The target is a TIGR04076 family protein from Oscillospiraceae.

Target sequence: MKRVRITVLKCAWNEDLVEKYASPGLRPCDYHQPGQVYYTNGWQKPEGMCDNAWKSMMEYAMTLAHGGGNFYNGELKDPKAFIASCNDGFRPVSFLLEATEDDAPIFM

Starting nanobody, numbered sequentially along the chain: EVQLVESGGGLVQAGGSLGLSCSASGLIFSIYEMGWYRQAPGKQREFVARILVDGITDYADTVKGRFTISRDNAKNTVYLQMNSLKPEDTAVYYCSSEWTKLDKYWGQGTLVTVSS

Predicted structure:
């Protein structure tokens, strides 16, 4: 399996949706900050990663770890990468997944 | 502006040891993978060692057991300790930093010469 690097690119705040639909007191994501780097073997959630974020990206990480890619017929410039988002519509976090050339153990 | 500055290169006899340093500025050092590459005259640049954000290290087969990469995040510095040097280790050694594949930086290089 190839090691996959996961990089936090952006923590968004959909202010118009929050103002219109959110309960008082909703705050930006506390789990992730731009710049954070995680590593996975494709199937193990990295330590410290939000469970909902992992749920949204695991199948792409698994595919990349096995040498797959070119998602959606080449939507990304790098055929061994993907842009994933957590499933929060108010405050989505965007992640870059990149297959590396390094091998990862089956258990990290 | 990101700058990587290597130091510690020089002339050493085969079997000897040499320590390289690379000081980084203009980046958040703790989130970068750091590495060393080398280029001998007339050859392509080749991977030597890398140290990941979580501290895991990786080495080229030709240097395993002889070279050790380490980092000091408080000093924004990565090191390469080179032991049991061979004439084949003669090259310009380059420091590298990488956040994503599109955010890579290189140093100017430091020359290491291993005499027989």
């Amino acid at each position: 399996m190839k090691r996959v690097r996961i990089t936090v690119l952006k923590c968004a705040w959909n202010e118009d949706l929050v103002e219109k639909y959110a309960s008082p007191g909703l705050r930006p994501c506390d789990y992730h900050q731009p710049g954070q780097v995680y590593y996975t073997n494709g199937w193990q959630k990295p330590e410290g990663m939000c469970d909902n974020a992992w749920k949204s990206m695991m199948e792409y990480a698994m595919t990349l770890a096995h040498g797959g890619g070119n998602f959606y017929n080449g939507e990304l410039k790098d055929p061994k990468a993907f842009i994933a988002s957590c499933n929060d519509g108010f405050r989505p976090v965007s992640f870059l997944l990149e297959a590396t050339e390094d091998d990862a153990p089956i258990f990290m | 502006e990101v700058q990587l500055v290597e130091s510690g290169g020089g002339l050493v006899q085969a079997g000897g040891s040499l320590g390289l340093s690379c000081s980084a500025s203009g980046l958040i050092f703790s989130i970068y993978e750091m590495g060393w590459y080398r280029q001998a005259p007339g050859k392509q640049r080749e991977f030597v060692a890398r140290i990941l954000v979580d501290g895991i290290t990786d080495y080229a087969d030709t240097v395993k057991g002889r070279f050790t990469i380490s980092r000091d995040n408080a000093k924004n510095t990565v090191y390469l300790q080179m032991n049991s040097l061979k004439p084949e280790d003669t090259a310009v050694y380059y420091c590298s930093s990488e956040w994503t594949k599109l955010d890579k930086y290189w140093g100017q290089g430091t020359l290491v010469t291993v005499s027989s």

Every structure and every effect on binding described here is a computer prediction, not a measurement.

## Variant 1: E33→W

We begin in the binder's CDR1 with E33→W. The glutamate rests against the target's R5 and Y39, forming a salt bridge with the arginine and a hydrogen bond with the tyrosine.

In silico, this variant underperforms the starting design by a wide margin, and it has no reliable docked structure. Tryptophan is bulky and uncharged, so it probably cannot fill a spot that pairs with arginine. The starting design remains the current lead.

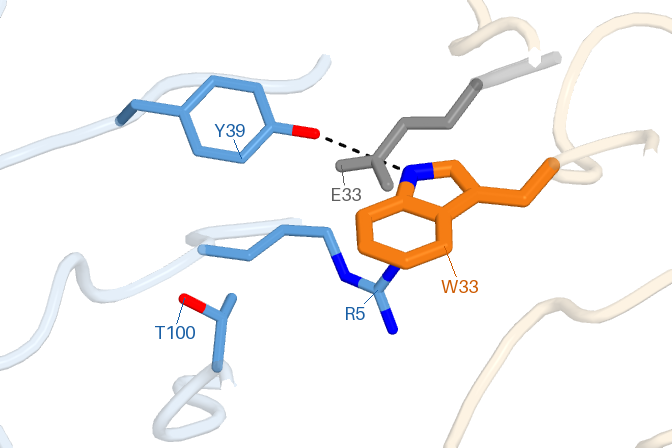
E33→W beside the target's R5 and Y39, with the old side chain in gray, the new one in orange and target residues in blue. Only one of the repeated predictions is pictured each time, with dashes for its possible hydrogen bonds; only those that persist from model to model count as bonds in the text.

## Variant 2: V53→D

Now to CDR2, for V53→D. The valine lies against V37 and Y39 on a target strand and shares a backbone hydrogen bond with Y39.

The variant badly underperforms the current lead in silico, and its placement is uncertain. Pressing a carboxylate onto a greasy patch means stripping away its water with little in return, which is the likely cost.

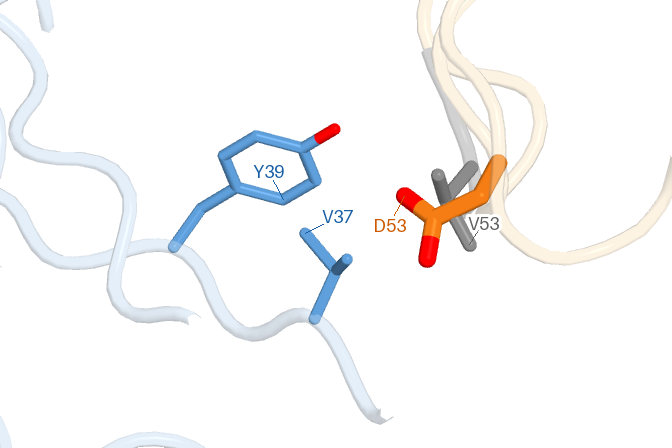
V53→D, overlaid on the earlier design's pose, with the target's V37 and Y39.

## Variant 3: E33→P

E33→P takes us back to the binder glutamate that engages the target's R5 and Y39.

Here we see severe underperformance in silico, with no trustworthy model of the complex. Proline may distort the backbone. But a large replacement and a small one have both fared poorly, so the simplest explanation is the loss they share: the carboxylate.

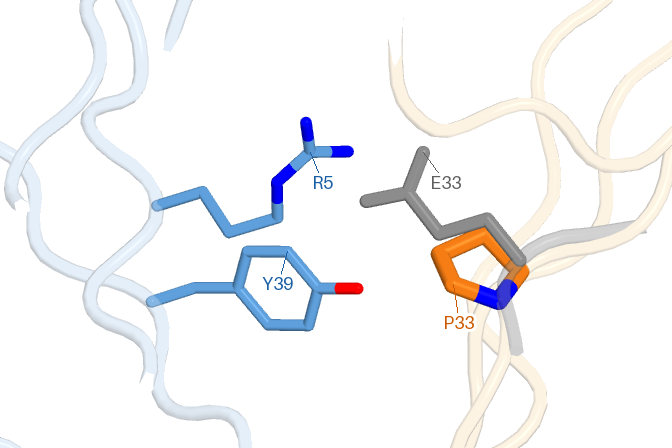
E33→P, overlaid on the earlier design's pose, with the target's R5 and Y39.

## Variant 4: R50→K

The mutation R50→K sits in CDR2, where the arginine forms a salt bridge with D102 in a target loop.

This variant outperforms the current lead in silico and takes its place, so K50 is carried forward. Lysine makes the same salt bridge, and the contacts therefore don't explain the gain. Its slimmer tip may simply be easier to accommodate.

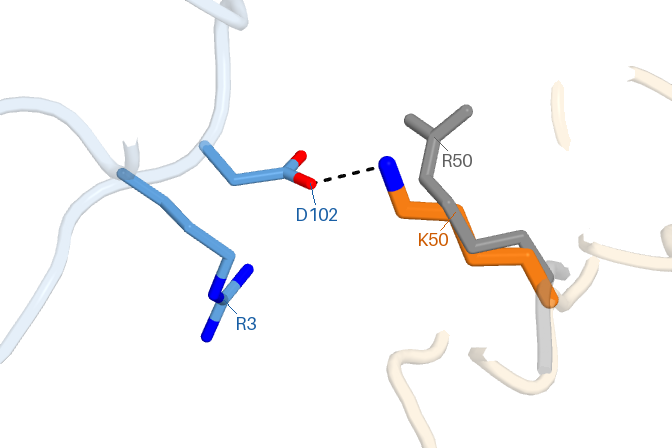
R50→K with the target's R3 and D102.

## Variant 5: K101→R

In CDR3, we have K101→R. The lysine forms a salt bridge with the target's D78 and a hydrogen bond to the backbone of its A99. It also lies along the target's E98, sharing a backbone hydrogen bond.

In silico, the variant is about level with the current lead, which stays. Arginine keeps those contacts and adds a salt bridge to the target's E98 and a hydrogen bond to its K80 backbone. Meanwhile, the binder's K50 now sits near the like-charged target R3, possibly offsetting the gain. More contacts need not mean a better design.

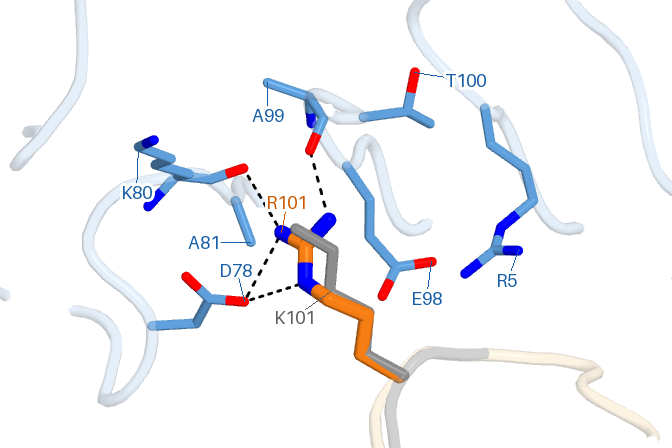
K101→R with target residues including D78, K80, E98 and A99.

## Variant 6: L52→M

L52→M changes a CDR2 leucine that nestles against the target's R3 and Y39.

The result underperforms the current lead in silico. Methionine touches the target's Y39 and D102, while the binder's D54 picks up a salt bridge with R3. However, the binder's E33 loses its packing and hydrogen bond with Y39, and V53 loses its backbone hydrogen bond there. The branched leucine seems to hold this neighborhood together better than a flexible chain does.

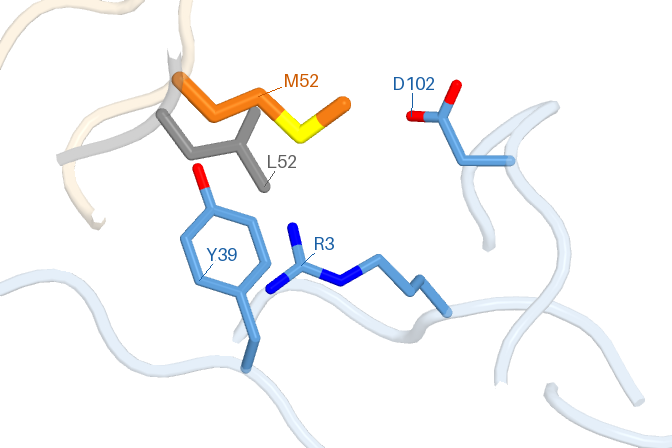
L52→M with the target's R3, Y39 and D102.

## Variant 7: W99→Q

Next is W99→Q in CDR3. The tryptophan covers the target's T7 and G35, hydrogen bonds to the G35 backbone, and has a backbone hydrogen bond with the target's R5.

Compared with the current lead, it underperforms in silico. Glutamine preserves the hydrogen bonds and the contact with T7, but no longer packs against G35. Glycine leaves a flat, exposed patch of backbone, and a broad ring probably covers it better.

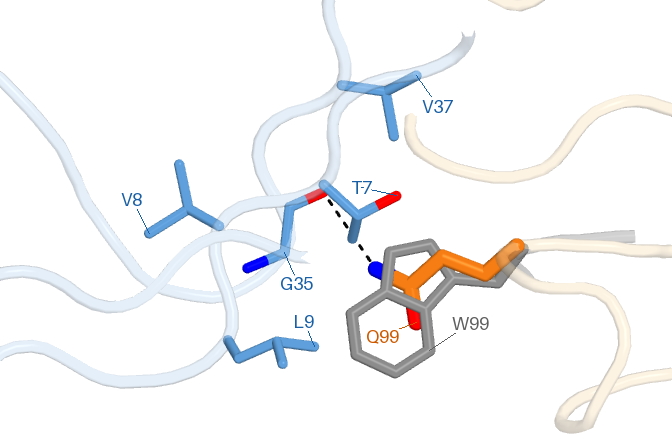
W99→Q with target residues including T7, L9 and G35.

## Variant 8: D54→F

With D54→F, we alter a CDR2 aspartate that leans on the target's Y39.

This one underperforms heavily in silico, and no convincing binding arrangement emerges. An aromatic partner for tyrosine sounds plausible, but the ring may be too large here, or the binder's loop may need a small polar residue to keep its shape.

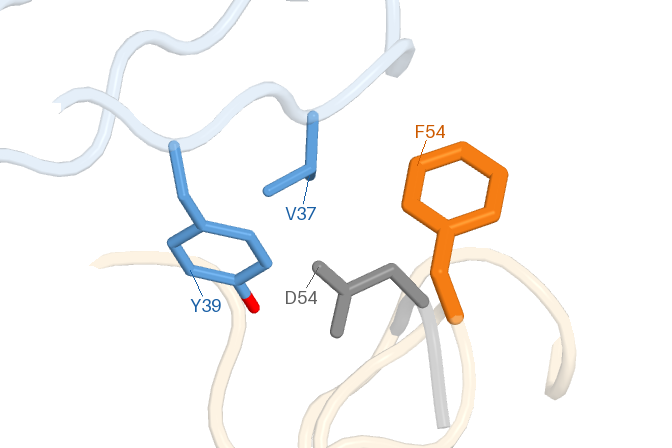
D54→F, overlaid on the earlier design's pose, with the target's V37 and Y39.

## Variant 9: T100→N

T100→N replaces the binder's CDR3 threonine, which sits against T7 and L96 on the target's strands.

The variant falls far short of the current lead in silico and cannot be placed reliably. Threonine is branched and offers a methyl group to the leucine. Asparagine is similar in size but lacks both features, which probably matters here.

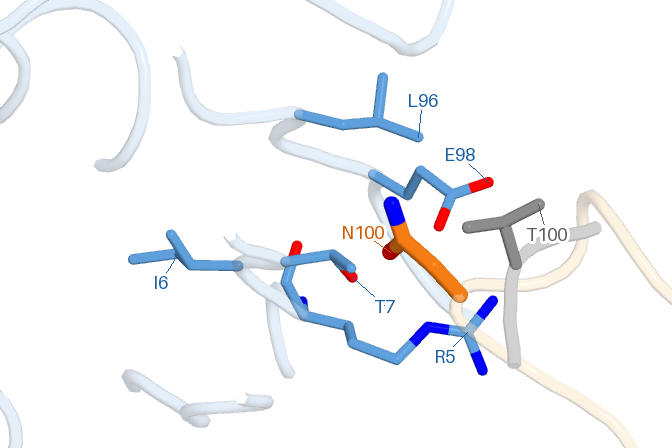
T100→N, overlaid on the earlier design's pose, with target residues including T7 and L96.

## Variant 10: V53→S

V53→S revisits the binder valine that contacts the target's V37 and Y39 and has a backbone hydrogen bond to the latter.

In silico, it underperforms by a long way. Serine only grazes those residues, and the binder's E33 also loses its packing and hydrogen bond with Y39. Since serine is neutral, charge was probably not the whole problem with aspartate: this position seems to need nonpolar bulk.

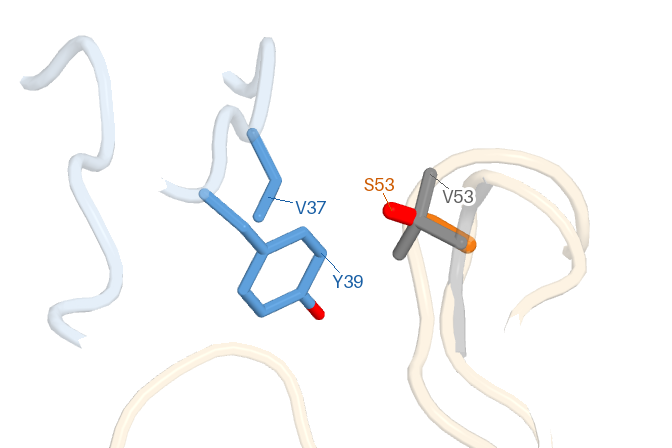
V53→S with the target's V37 and Y39.

## Variant 11: L52→Y and K101→H

This variant combines L52→Y with K101→H. The binder's leucine touches the target's R3 and Y39, while its lysine engages the target's D78, E98 and A99.

Together they greatly underperform the current lead in silico, leaving the docking unresolved. Tyrosine could crowd the target's Y39, and histidine, shorter and mostly neutral, could forfeit the salt bridge. We cannot apportion the blame.

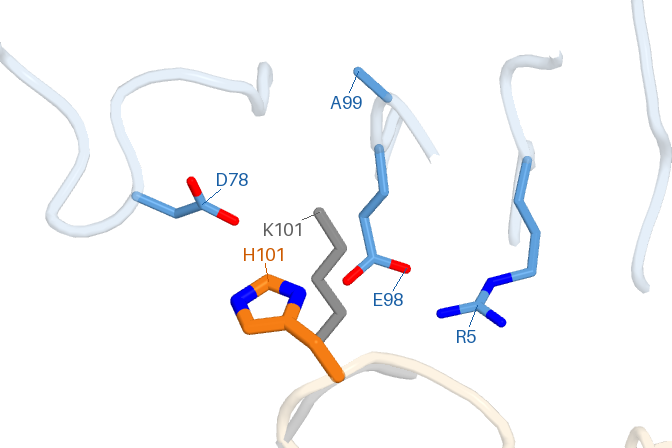
K101→H, overlaid on the earlier design's pose, with target residues including D78, E98 and A99.

## Variant 12: L52→M and D54→E

Here both mutations, L52→M and D54→E, are in CDR2. The leucine contacts the target's R3 and Y39, and the aspartate also rests on Y39.

The pair underperforms sharply in silico, without a dependable pose. Methionine alone gave a milder setback, so the longer acid may add to the strain, although we have not seen it on its own.

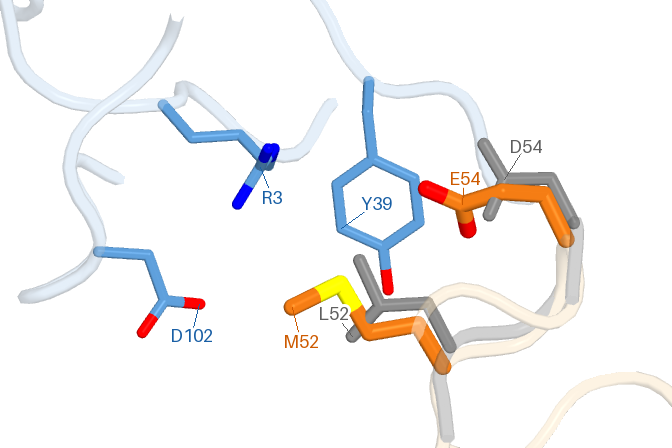
L52→M and D54→E with the target's R3, Y39 and D102.

## Variant 13: D54→N

D54→N turns the binder's acid beside the target's Y39 into an amide of nearly the same shape.

In silico, the variant outperforms the current lead and replaces it, so we now carry K50 and N54. Asparagine rests on Y39 just as aspartate did, and no new contact accounts for the improvement. A neutral group may be cheaper to shield from water against the ring.

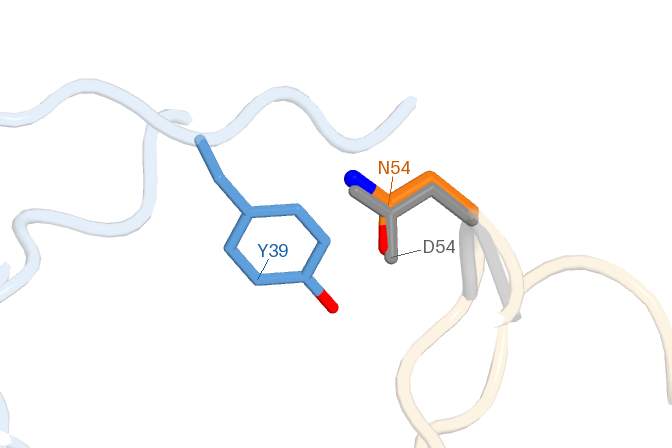
D54→N with the target's Y39.

## Variant 14: V53→P and N54→D

Now V53→P is paired with N54→D, which restores the original aspartate. Both binder positions contact the target's Y39, and the valine also has its backbone hydrogen bond there and touches V37.

We get a large underperformance in silico and no credible complex. The aspartate undoes the previous gain, while proline restricts the backbone and lacks an amide hydrogen to donate. Either or both could contribute.

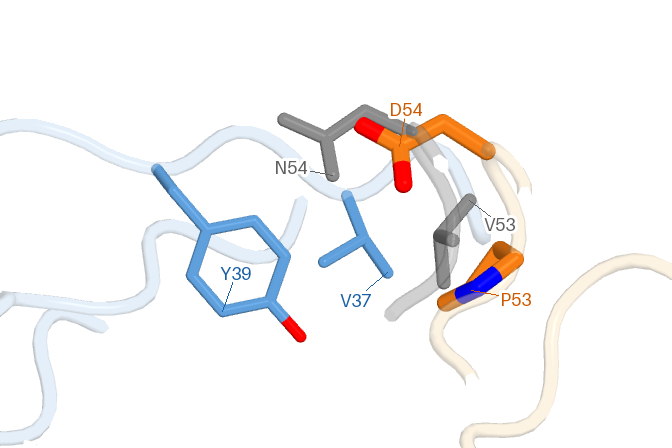
V53→P and N54→D with the target's V37 and Y39.

## Variant 15: T100→D

T100→D puts an acid in place of the binder threonine that meets the target's T7 and L96.

The variant drastically underperforms in silico, with its position on the target left in doubt. Like asparagine, aspartate lacks threonine's branching and methyl group. Its charge may also sit poorly beside the target's L96 and E98.

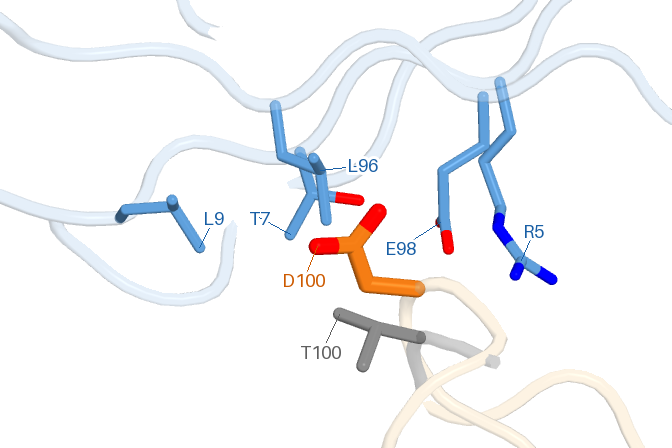
T100→D, overlaid on the earlier design's pose, with target residues including T7, L96 and E98.

## Variant 16: I31→L and N54→D

This time I31→L in CDR1 accompanies N54→D in CDR2. The isoleucine lies against the target's G35, and the asparagine against its Y39.

The combination underperforms the current lead in silico. Leucine and aspartate keep the same partners, so the contacts offer no explanation. Giving up asparagine could be enough to cause the drop, which leaves leucine's own effect open.

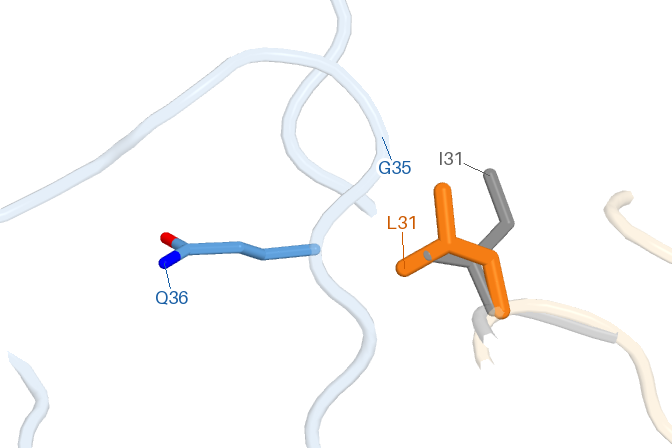
I31→L with the target's G35 and Q36.

## Variant 17: D58→G and T100→R

The mutations here are D58→G in CDR2 and T100→R in CDR3. The binder's aspartate sits near the like-charged target D102, and its threonine contacts the target's T7 and L96.

In silico, this variant trails the current lead by a great deal, and no pose can be trusted. Given the earlier threonine replacements, the long, charged arginine is the natural suspect. Glycine could also loosen the backbone, and we cannot separate the two.

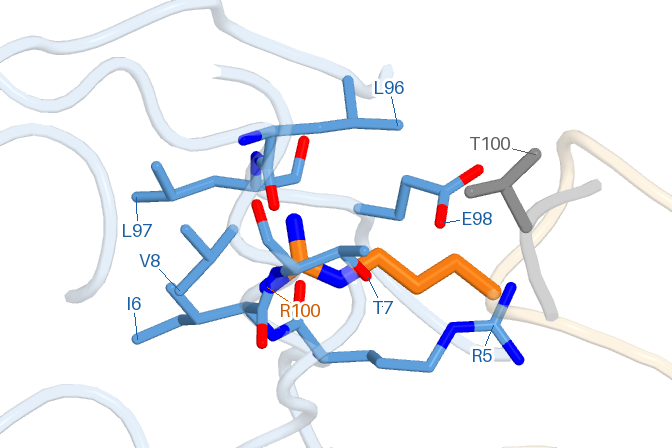
T100→R, overlaid on the earlier design's pose, with target residues including T7, L96 and E98.

## Variant 18: D58→S and K101→R

D58→S comes together with K101→R. The binder's aspartate is the one close to the target's D102, and its lysine reaches the target's D78, E98 and A99.

This variant outperforms the current lead in silico, and both mutations are kept. Serine makes no persistent target contact, so the like-charge pairing is gone. Arginine retains lysine's contacts and again adds a salt bridge to the target's E98 and a hydrogen bond to its K80 backbone. Because arginine alone made little difference in an earlier lead, relief of repulsion is a plausible cause, but serine is never tested alone.

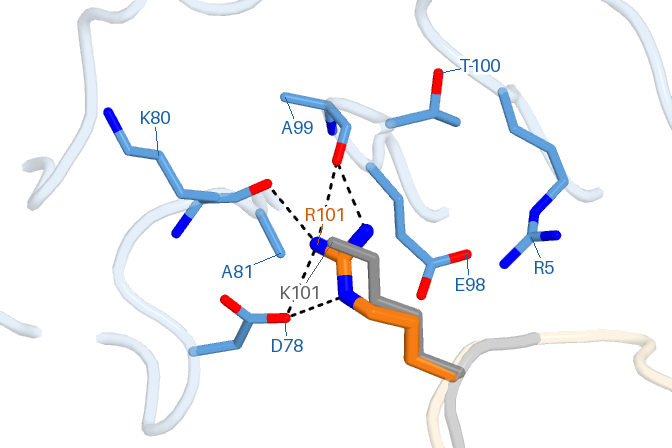
K101→R with target residues including D78, K80, E98 and A99.

## What this target wants

The best design overall carries R50→K, D54→N, D58→S and K101→R. It far outperforms the starting nanobody in silico, and its interface is predicted with confidence.

Its sequence: EVQLVESGGGLVQAGGSLGLSCSASGLIFSIYEMGWYRQAPGKQREFVAKILVNGITSYADTVKGRFTISRDNAKNTVYLQMNSLKPEDTAVYYCSSEWTRLDKYWGQGTLVTVSS

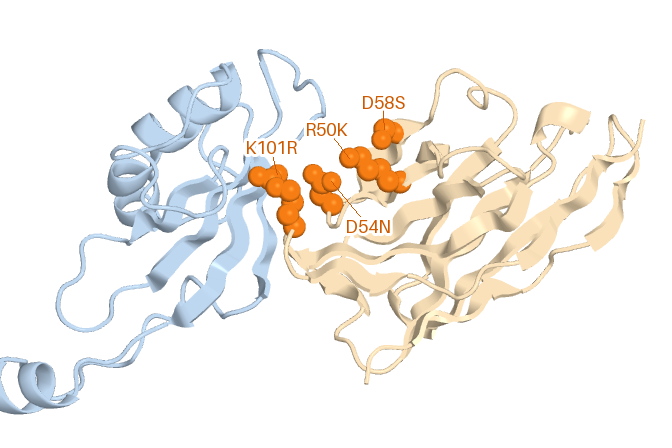
The whole final complex, with the target in pale blue, the binder in pale orange and side chains that differ from the start as orange spheres.

The predictions favor a close fit around the target's Y39: glutamate at binder position 33, which also pairs with the target's R5, branched nonpolar leucine and valine at 52 and 53, and a small, neutral asparagine at 54.

In CDR3, they favor tryptophan at 99, which in the final model covers the target's T7, L9 and G35, and threonine at 100 against its T7 and L96. The binder's I31 on target G35 and its E98 salt bridge to target R5 also persist, though neither is probed in isolation.

Around the target's acidic residues, the predictions favor lysine at binder position 50 facing D102, a long positive side chain at 101 facing D78 and E98, and probably a neutral residue at 58.

What they disfavor is losing the acid at binder position 33, making 53 polar, putting a bulky ring at 54, giving up the ring at 99, or trading the threonine at 100 for an amide or a charge. The modelled gains come from modest adjustments of charge and shape that leave the central packing intact.